Side chains at the interface of a nanobody and SpoVG

The starting design is a 115-residue nanobody (VHH) modelled against the bacterial putative septation protein SpoVG.

Target sequence: MTITDVRVRKITKEGKMKAVVSITLDEEFVVHDIKVIEGEKGLFIAMPSRRASDGEYRDIAHPINTGTRGRIQQMILDAYEKAVMQETEDMEEIEDVEETANREEAE

Starting nanobody: QLQLVESGGGLVQAGGSMRLSCAASRNIALMLVGWHRQAPGKQRELVAKIFLKNTAYADSVKGRFTISRDNTKNTVYLQMNSLKVEDTAVYYCAAREPTAKDAYWGQGTQVTVSS

Co-folded model of the target and the binder:
């Protein structure tokens, strides 16, 4: 299983959720709604989840071992870092685009 | 709020080295931090920036300057090697949240490179 694309969909303005990310597997399958979260020990990822009938949240899609989870997380965090660095350059040239995206996020 | 204090500037001969420090009053680990400079009569320009492990440099300083950070001290550094007279400027530290328009700025530190 190879991650063939990582796309940062949003970089959020405030709060502990910093970004929303999608990954593509083997050029054939996509997982949406992966989140970059600020925790006390730094950034980590949260897989898409939903609330089960017992009130607990369960991941809809997730890695099944620590090695795979670590690899996916590192790739996503690397993409997030690059998106932040690139957005700064874009902001110097196209500031209005980020303001519009932030309003949509807040709604 | 966030306070940034630059230090380490001064007079140095061309070809010399100098390290600038930017000390923050609180945790800046998840902020985009940059070094900028402004020479007399010129616009302020980005020199180097760092976010997490990712760094970028102005073409004029690539290979000579290195930005780094020590998050245990809330401090960002600029190591300047092979200094040239044209590197003479006031150097400013700036930090901002990734989505913020405005940055926090330090007071600046003078770097003077003599021939």
């Amino acid at each position: 299983m190879t991650i063939t694309d990582v796309r940062v969909r949003k970089i959020t303005k405030e709060g502990k959720m910093k970004a929303v990310v999608s990954i593509t597997l083997d050029e054939e399958f996509v997982v949406h709604d992966i989140k970059v979260i600020e925790g006390e020990k730094g950034l980590f990822i949260a897989m898409p989840s939903r609330r089960a009938s017992d009130g607990e949240y369960r991941d809809i899609a997730h890695p099944i071992n620590t090695g795979t989870r670590g690899r996916i997380q590192q790739m996503i965090l690397d993409a997030y870092e690059k998106a932040v660095m690139q957005e700064t350059e874009d902001m110097e040239e196209i500031e209005d685009v980020e303001e519009t995206a932030n309003r949509e996020e807040a709604e | 709020q966030l306070q940034l204090v630059e230090s380490g500037g001064g007079l140095v001969q061309a070809g010399g080295s100098m390290r600038l420090s930017c000390a923050a009053s609180r945790n800046i680990a998840l902020m985009l931090v940059g070094w900028h400079r402004q020479a007399p009569g010129k616009q302020r320009e980005l020199v180097a920036k760092i976010f997490l492990k990712n760094t970028a440099y102005a073409d004029s300083v690539k290979g000579r300057f290195t930005i780094s950070r020590d998050n245990t001290k809330n401090t960002v550094y600029l190591q300047m090697n092979s200094l040239k007279v044209e590197d003479t400027a006031v150097y400013y530290c700036a930090a901002r949240e990734p989505t913020a328009k405005d940055a926090y700025w330090g007071q600046g530190t003078q770097v003077t490179v003599s021939s």

Residues are numbered sequentially along each chain, not by an antibody scheme. The nanobody sits mainly against a target helix that mixes acidic and nonpolar side chains. In its CDR2, Phe51 lies against target Tyr80, Glu81, Val84 and Met85, while Lys49, Leu52, Lys53 and Asn54 gather around target Asp78, Glu81 and Met85. In CDR1, Leu30 meets target Glu38 and Leu43 on nearby strands, and Leu32 meets Thr88 on the helix. In CDR3, Pro98 rests on target Val84, and Thr99 reaches target Ile11 and Lys13.

All structures and effects described here come from computer predictions of the interface, not from measurements.

Trial 1. Phe51Ile puts a branched aliphatic side chain in place of the CDR2 ring that contacts target Tyr80, Glu81, Val84 and Met85. Predicted affinity falls sharply relative to the starting design. The variant cannot be placed reliably on the target, so its contacts are unknown. Isoleucine probably cannot cover the patch of helix that the broad, flat ring covers.

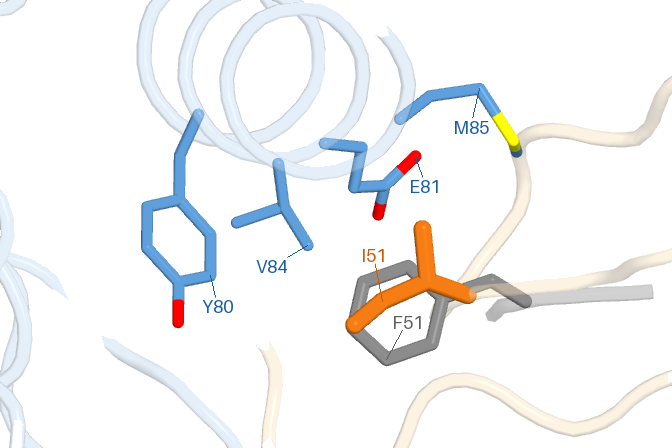
Phe51Ile, with the old side chain in gray, the new one in orange, and target Tyr80, Glu81, Val84 and Met85 in blue. Each close-up shows one of several predicted models, with close polar atoms joined by dashes; the text counts only contacts that most of the models share.

Trial 2. Phe51Met replaces the same ring, with its contacts from target Tyr80 to Met85, by a flexible nonpolar chain. The mutation is predicted to be harmful, though less so than isoleucine. No trustworthy arrangement of the complex emerges. Methionine's longer reach may recover part of the ring's packing without matching its shape.

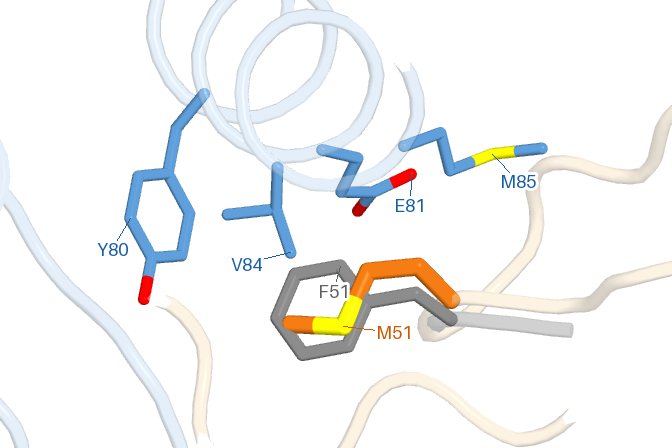
Phe51Met beside target Tyr80, Glu81, Val84 and Met85.

Trial 3. Leu32Met lengthens the CDR1 side chain that rests against target Thr88 and removes its branch. Predicted affinity falls. The position of this variant on the target is uncertain, but one possibility is that a longer, more mobile chain fits poorly in the space beside the helix.

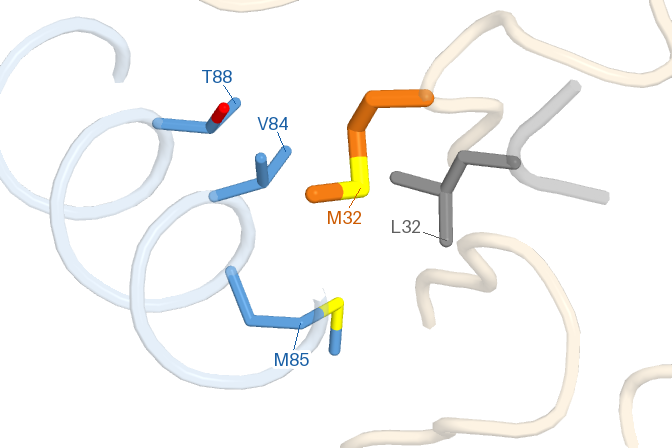
Leu32Met with target Val84, Met85 and Thr88.

Trial 4. Leu52Tyr introduces a phenolic ring in CDR2, where leucine leans on target Glu81. The result is a fall in predicted affinity. The model is too unsure to supply new contacts, though the ring may simply be too bulky for this site.

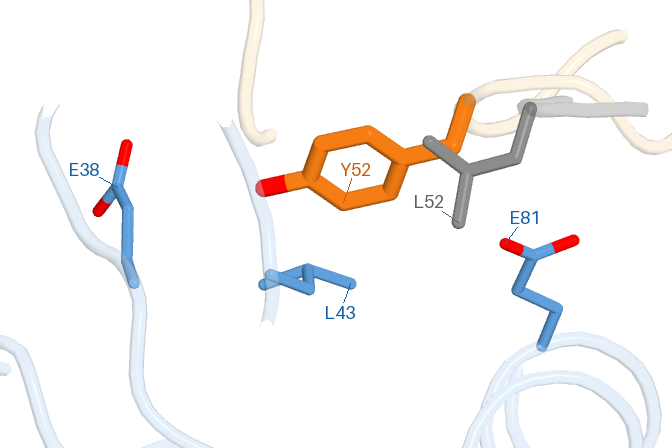
Leu52Tyr with target Glu38, Leu43 and Glu81.

Trial 5. Leu52Arg exchanges that same leucine, next to target Glu81, for a long, positively charged residue. This is predicted to be harmful, and the binding geometry is left unresolved. A nearby opposite charge does not guarantee a useful salt bridge, and compact nonpolar packing may matter more here.

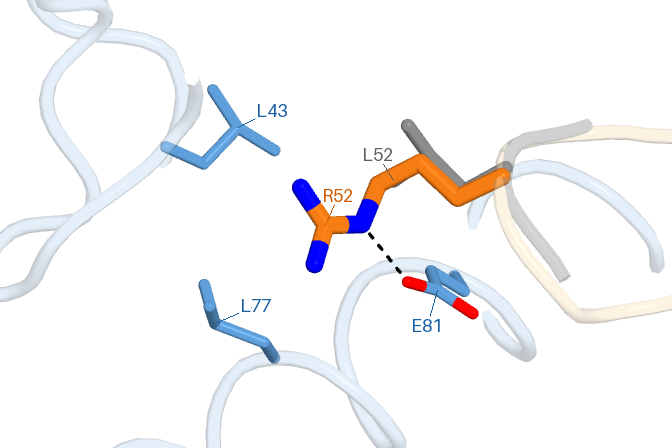
Leu52Arg with target Leu43, Leu77 and Glu81.

Trial 6. Phe51Val places a small branched residue where the nanobody's ring spans target Tyr80, Glu81, Val84 and Met85. Predicted affinity falls steeply, and the starting design remains the best design so far. There is no dependable model of the new contacts. Read with isoleucine and methionine, the result suggests that this position needs reach and surface area, which short side chains branched near the backbone supply least well.

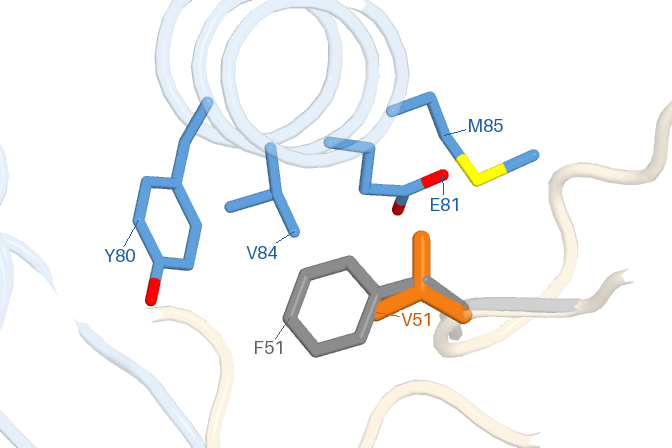
Phe51Val laid onto the earlier design's pose, with target Tyr80, Glu81, Val84 and Met85.

Trial 7. Asn54Ser shortens a CDR2 residue that touches target Met85 and hydrogen bonds through its backbone to target Glu81. Predicted affinity rises. Serine keeps the Met85 contact and makes a hydrogen bond of its own to Glu81. A small hydroxyl group plausibly suits the close approach to this carboxylate better than the larger amide does. Asn54Ser is carried forward.

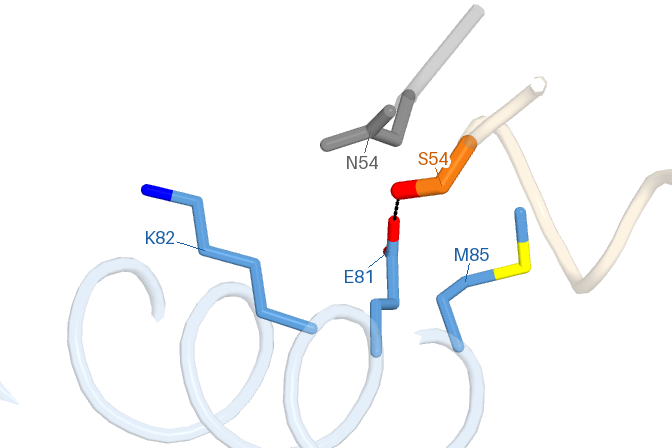
Asn54Ser with target Glu81, Lys82 and Met85.

Trial 8. Leu52Trp brings the largest aromatic side chain to a position that, in the best design so far, contacts target Tyr80 and Glu81. The mutation is predicted to be harmful. The nanobody shifts: tryptophan lies against target Gly42 and Glu81 but leaves Tyr80, and nanobody Leu32 picks up target Glu87. Making room for the indole seems to cost more than the new contacts return.

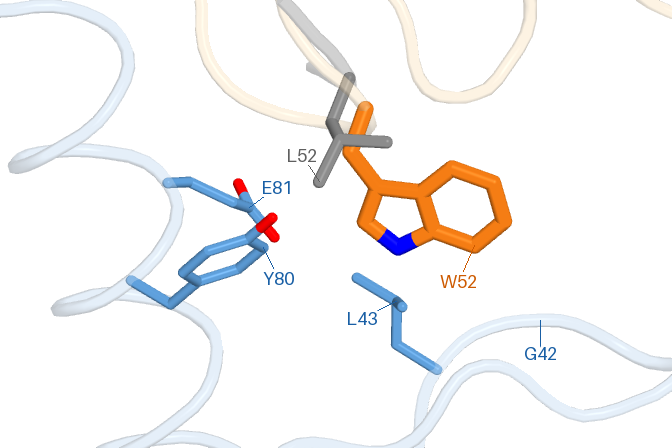
Leu52Trp among target Gly42, Leu43, Tyr80 and Glu81.

Trial 9. Lys49Tyr replaces a CDR2 lysine that lies along target Met85 and hydrogen bonds both to that residue's backbone and to target Thr88. The change is predicted to be helpful. Tyrosine settles against Met85 and Thr88 as the nanobody shifts, with framework Leu46 gaining contact with target Glu92 and nanobody Phe51 losing its contact with Met85. A rigid ring may cover this part of the helix better than a flexible lysine, although the shift could also contribute. Tyr49 joins Ser54 in the best design so far.

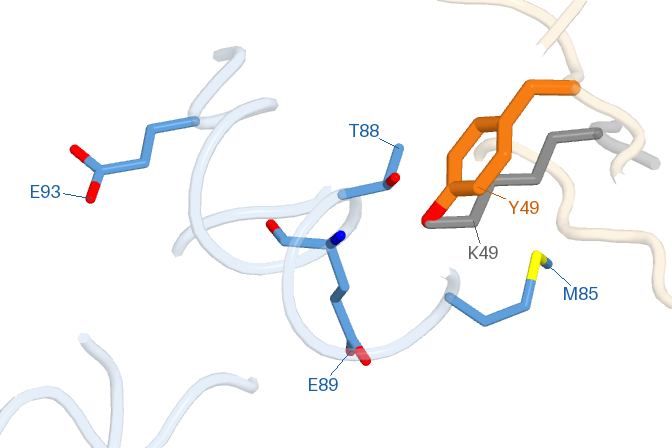
Lys49Tyr with target Met85, Thr88, Glu89 and Glu93.

Trial 10. Leu32Gly removes the CDR1 side chain that meets target Thr88. Predicted affinity falls by a wide margin, and the variant finds no convincing placement. Glycine probably leaves a gap beside the helix, and its flexibility may also loosen the nanobody's backbone.

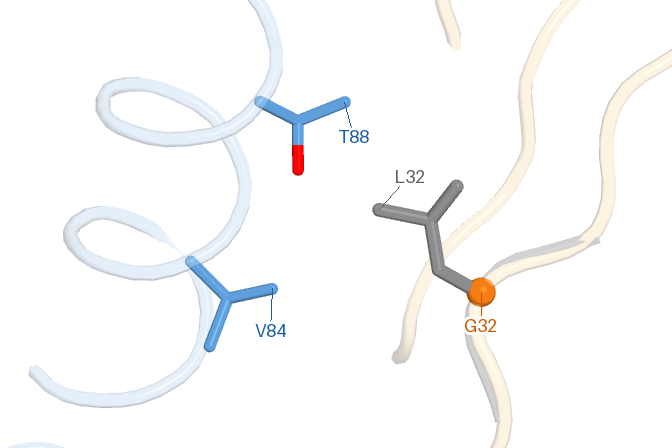
Leu32Gly laid onto the earlier design's pose, with target Val84 and Thr88.

Trial 11. Lys53Val puts a short nonpolar residue in place of the CDR2 lysine that forms a salt bridge with target Asp78. That lysine also touches target Glu81 and bonds to it through the backbone. The mutation is predicted to be very harmful. The new contacts cannot be read with confidence, but valine cannot form a salt bridge, and losing the charge pairing on this acidic surface is a likely cause.

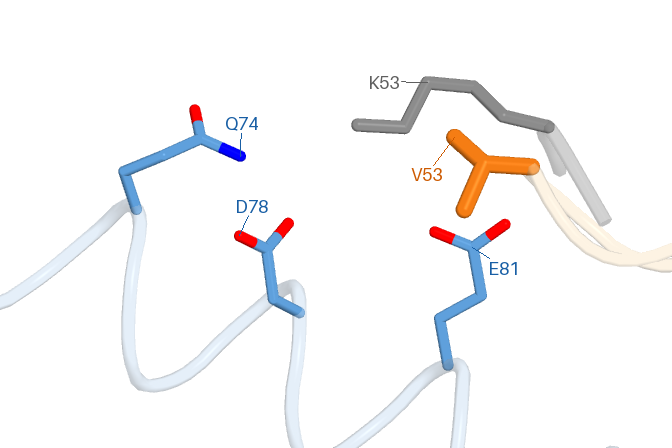
Lys53Val laid onto the earlier design's pose, with target Gln74, Asp78 and Glu81.

Trial 12. Tyr49Thr keeps a hydroxyl group but removes the nanobody ring lying over target Met85 and Thr88. A large fall in predicted affinity follows. Threonine only grazes those two residues, and nanobody Lys53 loses its backbone hydrogen bond to target Glu81. Nanobody Phe51 regains Met85 and nanobody Arg96 gains a hydrogen bond to Thr88, without making up the difference. Position 49 appears to need length, which both lysine and tyrosine have.

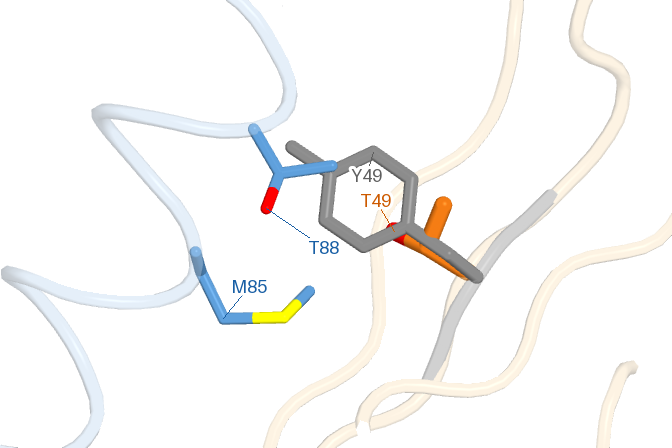
Tyr49Thr, with the old binder laid onto the new pose, beside target Met85 and Thr88.

Trial 13. Arg96His changes a CDR3 arginine that makes only glancing contact with target Thr88, Met91 and Glu92. Predicted affinity falls sharply, and the complex is not reliably modelled. The sparse original contacts do not explain so large a loss. Arginine may provide longer-range attraction to the acidic helix, or support the shape of CDR3, in a way that the shorter, mostly neutral histidine cannot.

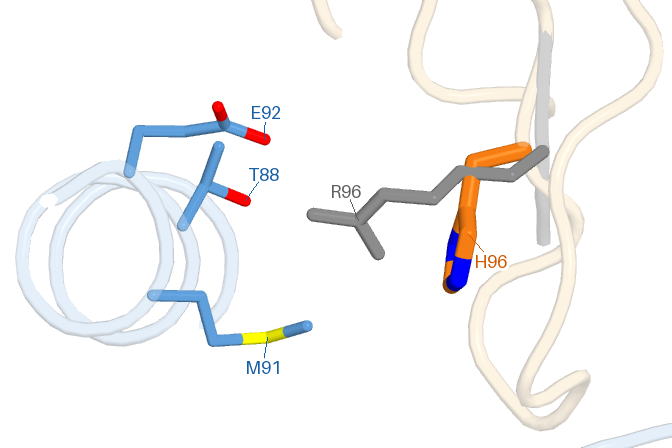
Arg96His laid onto the earlier design's pose, with target Thr88, Met91 and Glu92.

Trial 14. Leu52Tyr is now made in the nanobody carrying Tyr49 and Ser54, where the leucine still contacts target Glu81. In this setting it is predicted to be strongly harmful, with no credible placement on the target. Tyrosine, arginine and tryptophan are all larger than leucine and all fare worse, which suggests a size limit at this position.

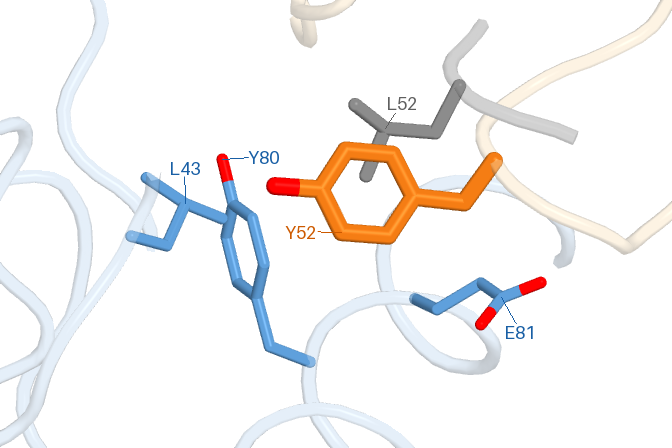
Leu52Tyr with target Leu43, Tyr80 and Glu81.

Trial 15. Leu32Val trims one carbon from the CDR1 side chain that sits against target Thr88. Predicted affinity rises. Valine merely brushes target Val84 and Thr88, so added contact does not account for the gain. Given the losses with methionine and glycine, a compact side chain may fill the space and steady the backbone without crowding its neighbours. Val32 is kept alongside Tyr49 and Ser54.

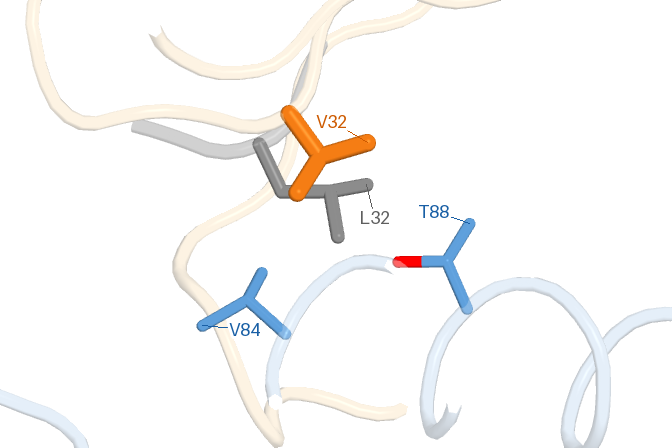
Leu32Val with target Val84 and Thr88.

Trial 16. Thr99Gly removes a CDR3 side chain that, in the best design so far, touches target Ile11 and Glu87. This mutation is predicted to be helpful. The glycine backbone hydrogen bonds to Glu87, and nanobody Arg96 gains a salt bridge with the same glutamate. Less bulk and more backbone freedom probably let the loop close around the carboxylate. Gly99 is carried forward.

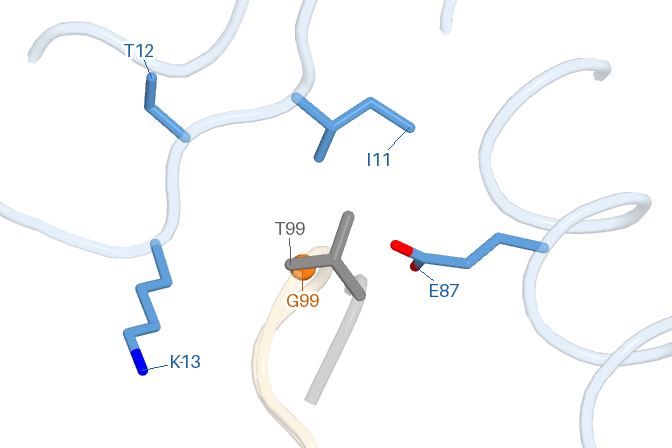
Thr99Gly with target Ile11, Thr12, Lys13 and Glu87.

Trial 17. Ser54Arg places a long, positive side chain where the nanobody's serine contacts target Glu81 and Met85, bonding to Glu81 through both backbone and hydroxyl. Predicted affinity falls heavily. Arginine forms salt bridges with target Asp78 and Glu81 and keeps the Met85 contact, but it also presses against the like-charged target Lys82. Meanwhile nanobody Lys53 loses its own salt bridges to both acids and its backbone hydrogen bond to Glu81. The arginine seems to take over its neighbour's partners while adding repulsion, and Ser54 stays.

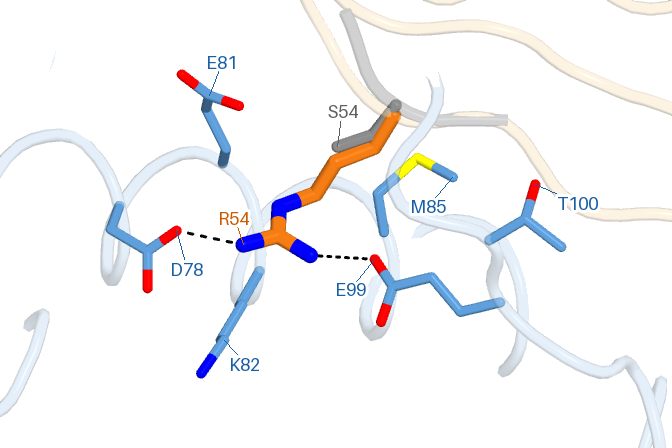
Ser54Arg, with the old binder laid onto the new pose, near target Asp78, Glu81, Lys82 and Met85.

The best design overall is the one from trial 16, which combines Leu32Val, Lys49Tyr, Asn54Ser and Thr99Gly. Its predicted affinity is far above that of the starting design, and its interface is modelled with confidence.

Final nanobody: QLQLVESGGGLVQAGGSMRLSCAASRNIALMVVGWHRQAPGKQRELVAYIFLKSTAYADSVKGRFTISRDNTKNTVYLQMNSLKVEDTAVYYCAAREPGAKDAYWGQGTQVTVSS

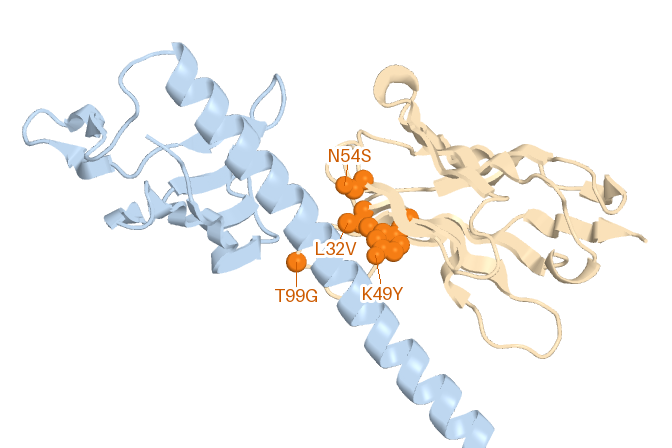
The whole final complex, with the target in pale blue, the nanobody in pale orange and the side chains that differ from the start as orange spheres.

The predictions favor a binder that follows the target helix from Asp78 to Glu92, covering its nonpolar surface and pairing with its acids. Aromatic rings at binder positions 49 and 51 do much of the covering. Phe51 lies over target Tyr80, Glu81 and Val84, while Tyr49 lies over target Met85 and Thr88 and, in the final model, hydrogen bonds to the backbone of target Met85 and Glu89. Binder Leu30, Leu46, Pro98 and Ala100 add surrounding contacts, but their preferences are untested.

For the acids, the predictions favor long, positive side chains at binder positions 53 and 96, with Lys53 facing target Asp78 and Glu81 and Arg96 facing target Glu87. Each does best with a small residue nearby that hydrogen bonds to a shared glutamate, Ser54 in CDR2 and Gly99 in CDR3. Modest aliphatic side chains are preferred at binder positions 32 and 52, valine and leucine respectively. The changes to avoid, on these predictions, are shrinking the rings at 49 and 51, removing the charges at 53 and 96, enlarging 52, lengthening or removing the side chain at 32, and adding a long, positive residue at 54 that competes with Lys53.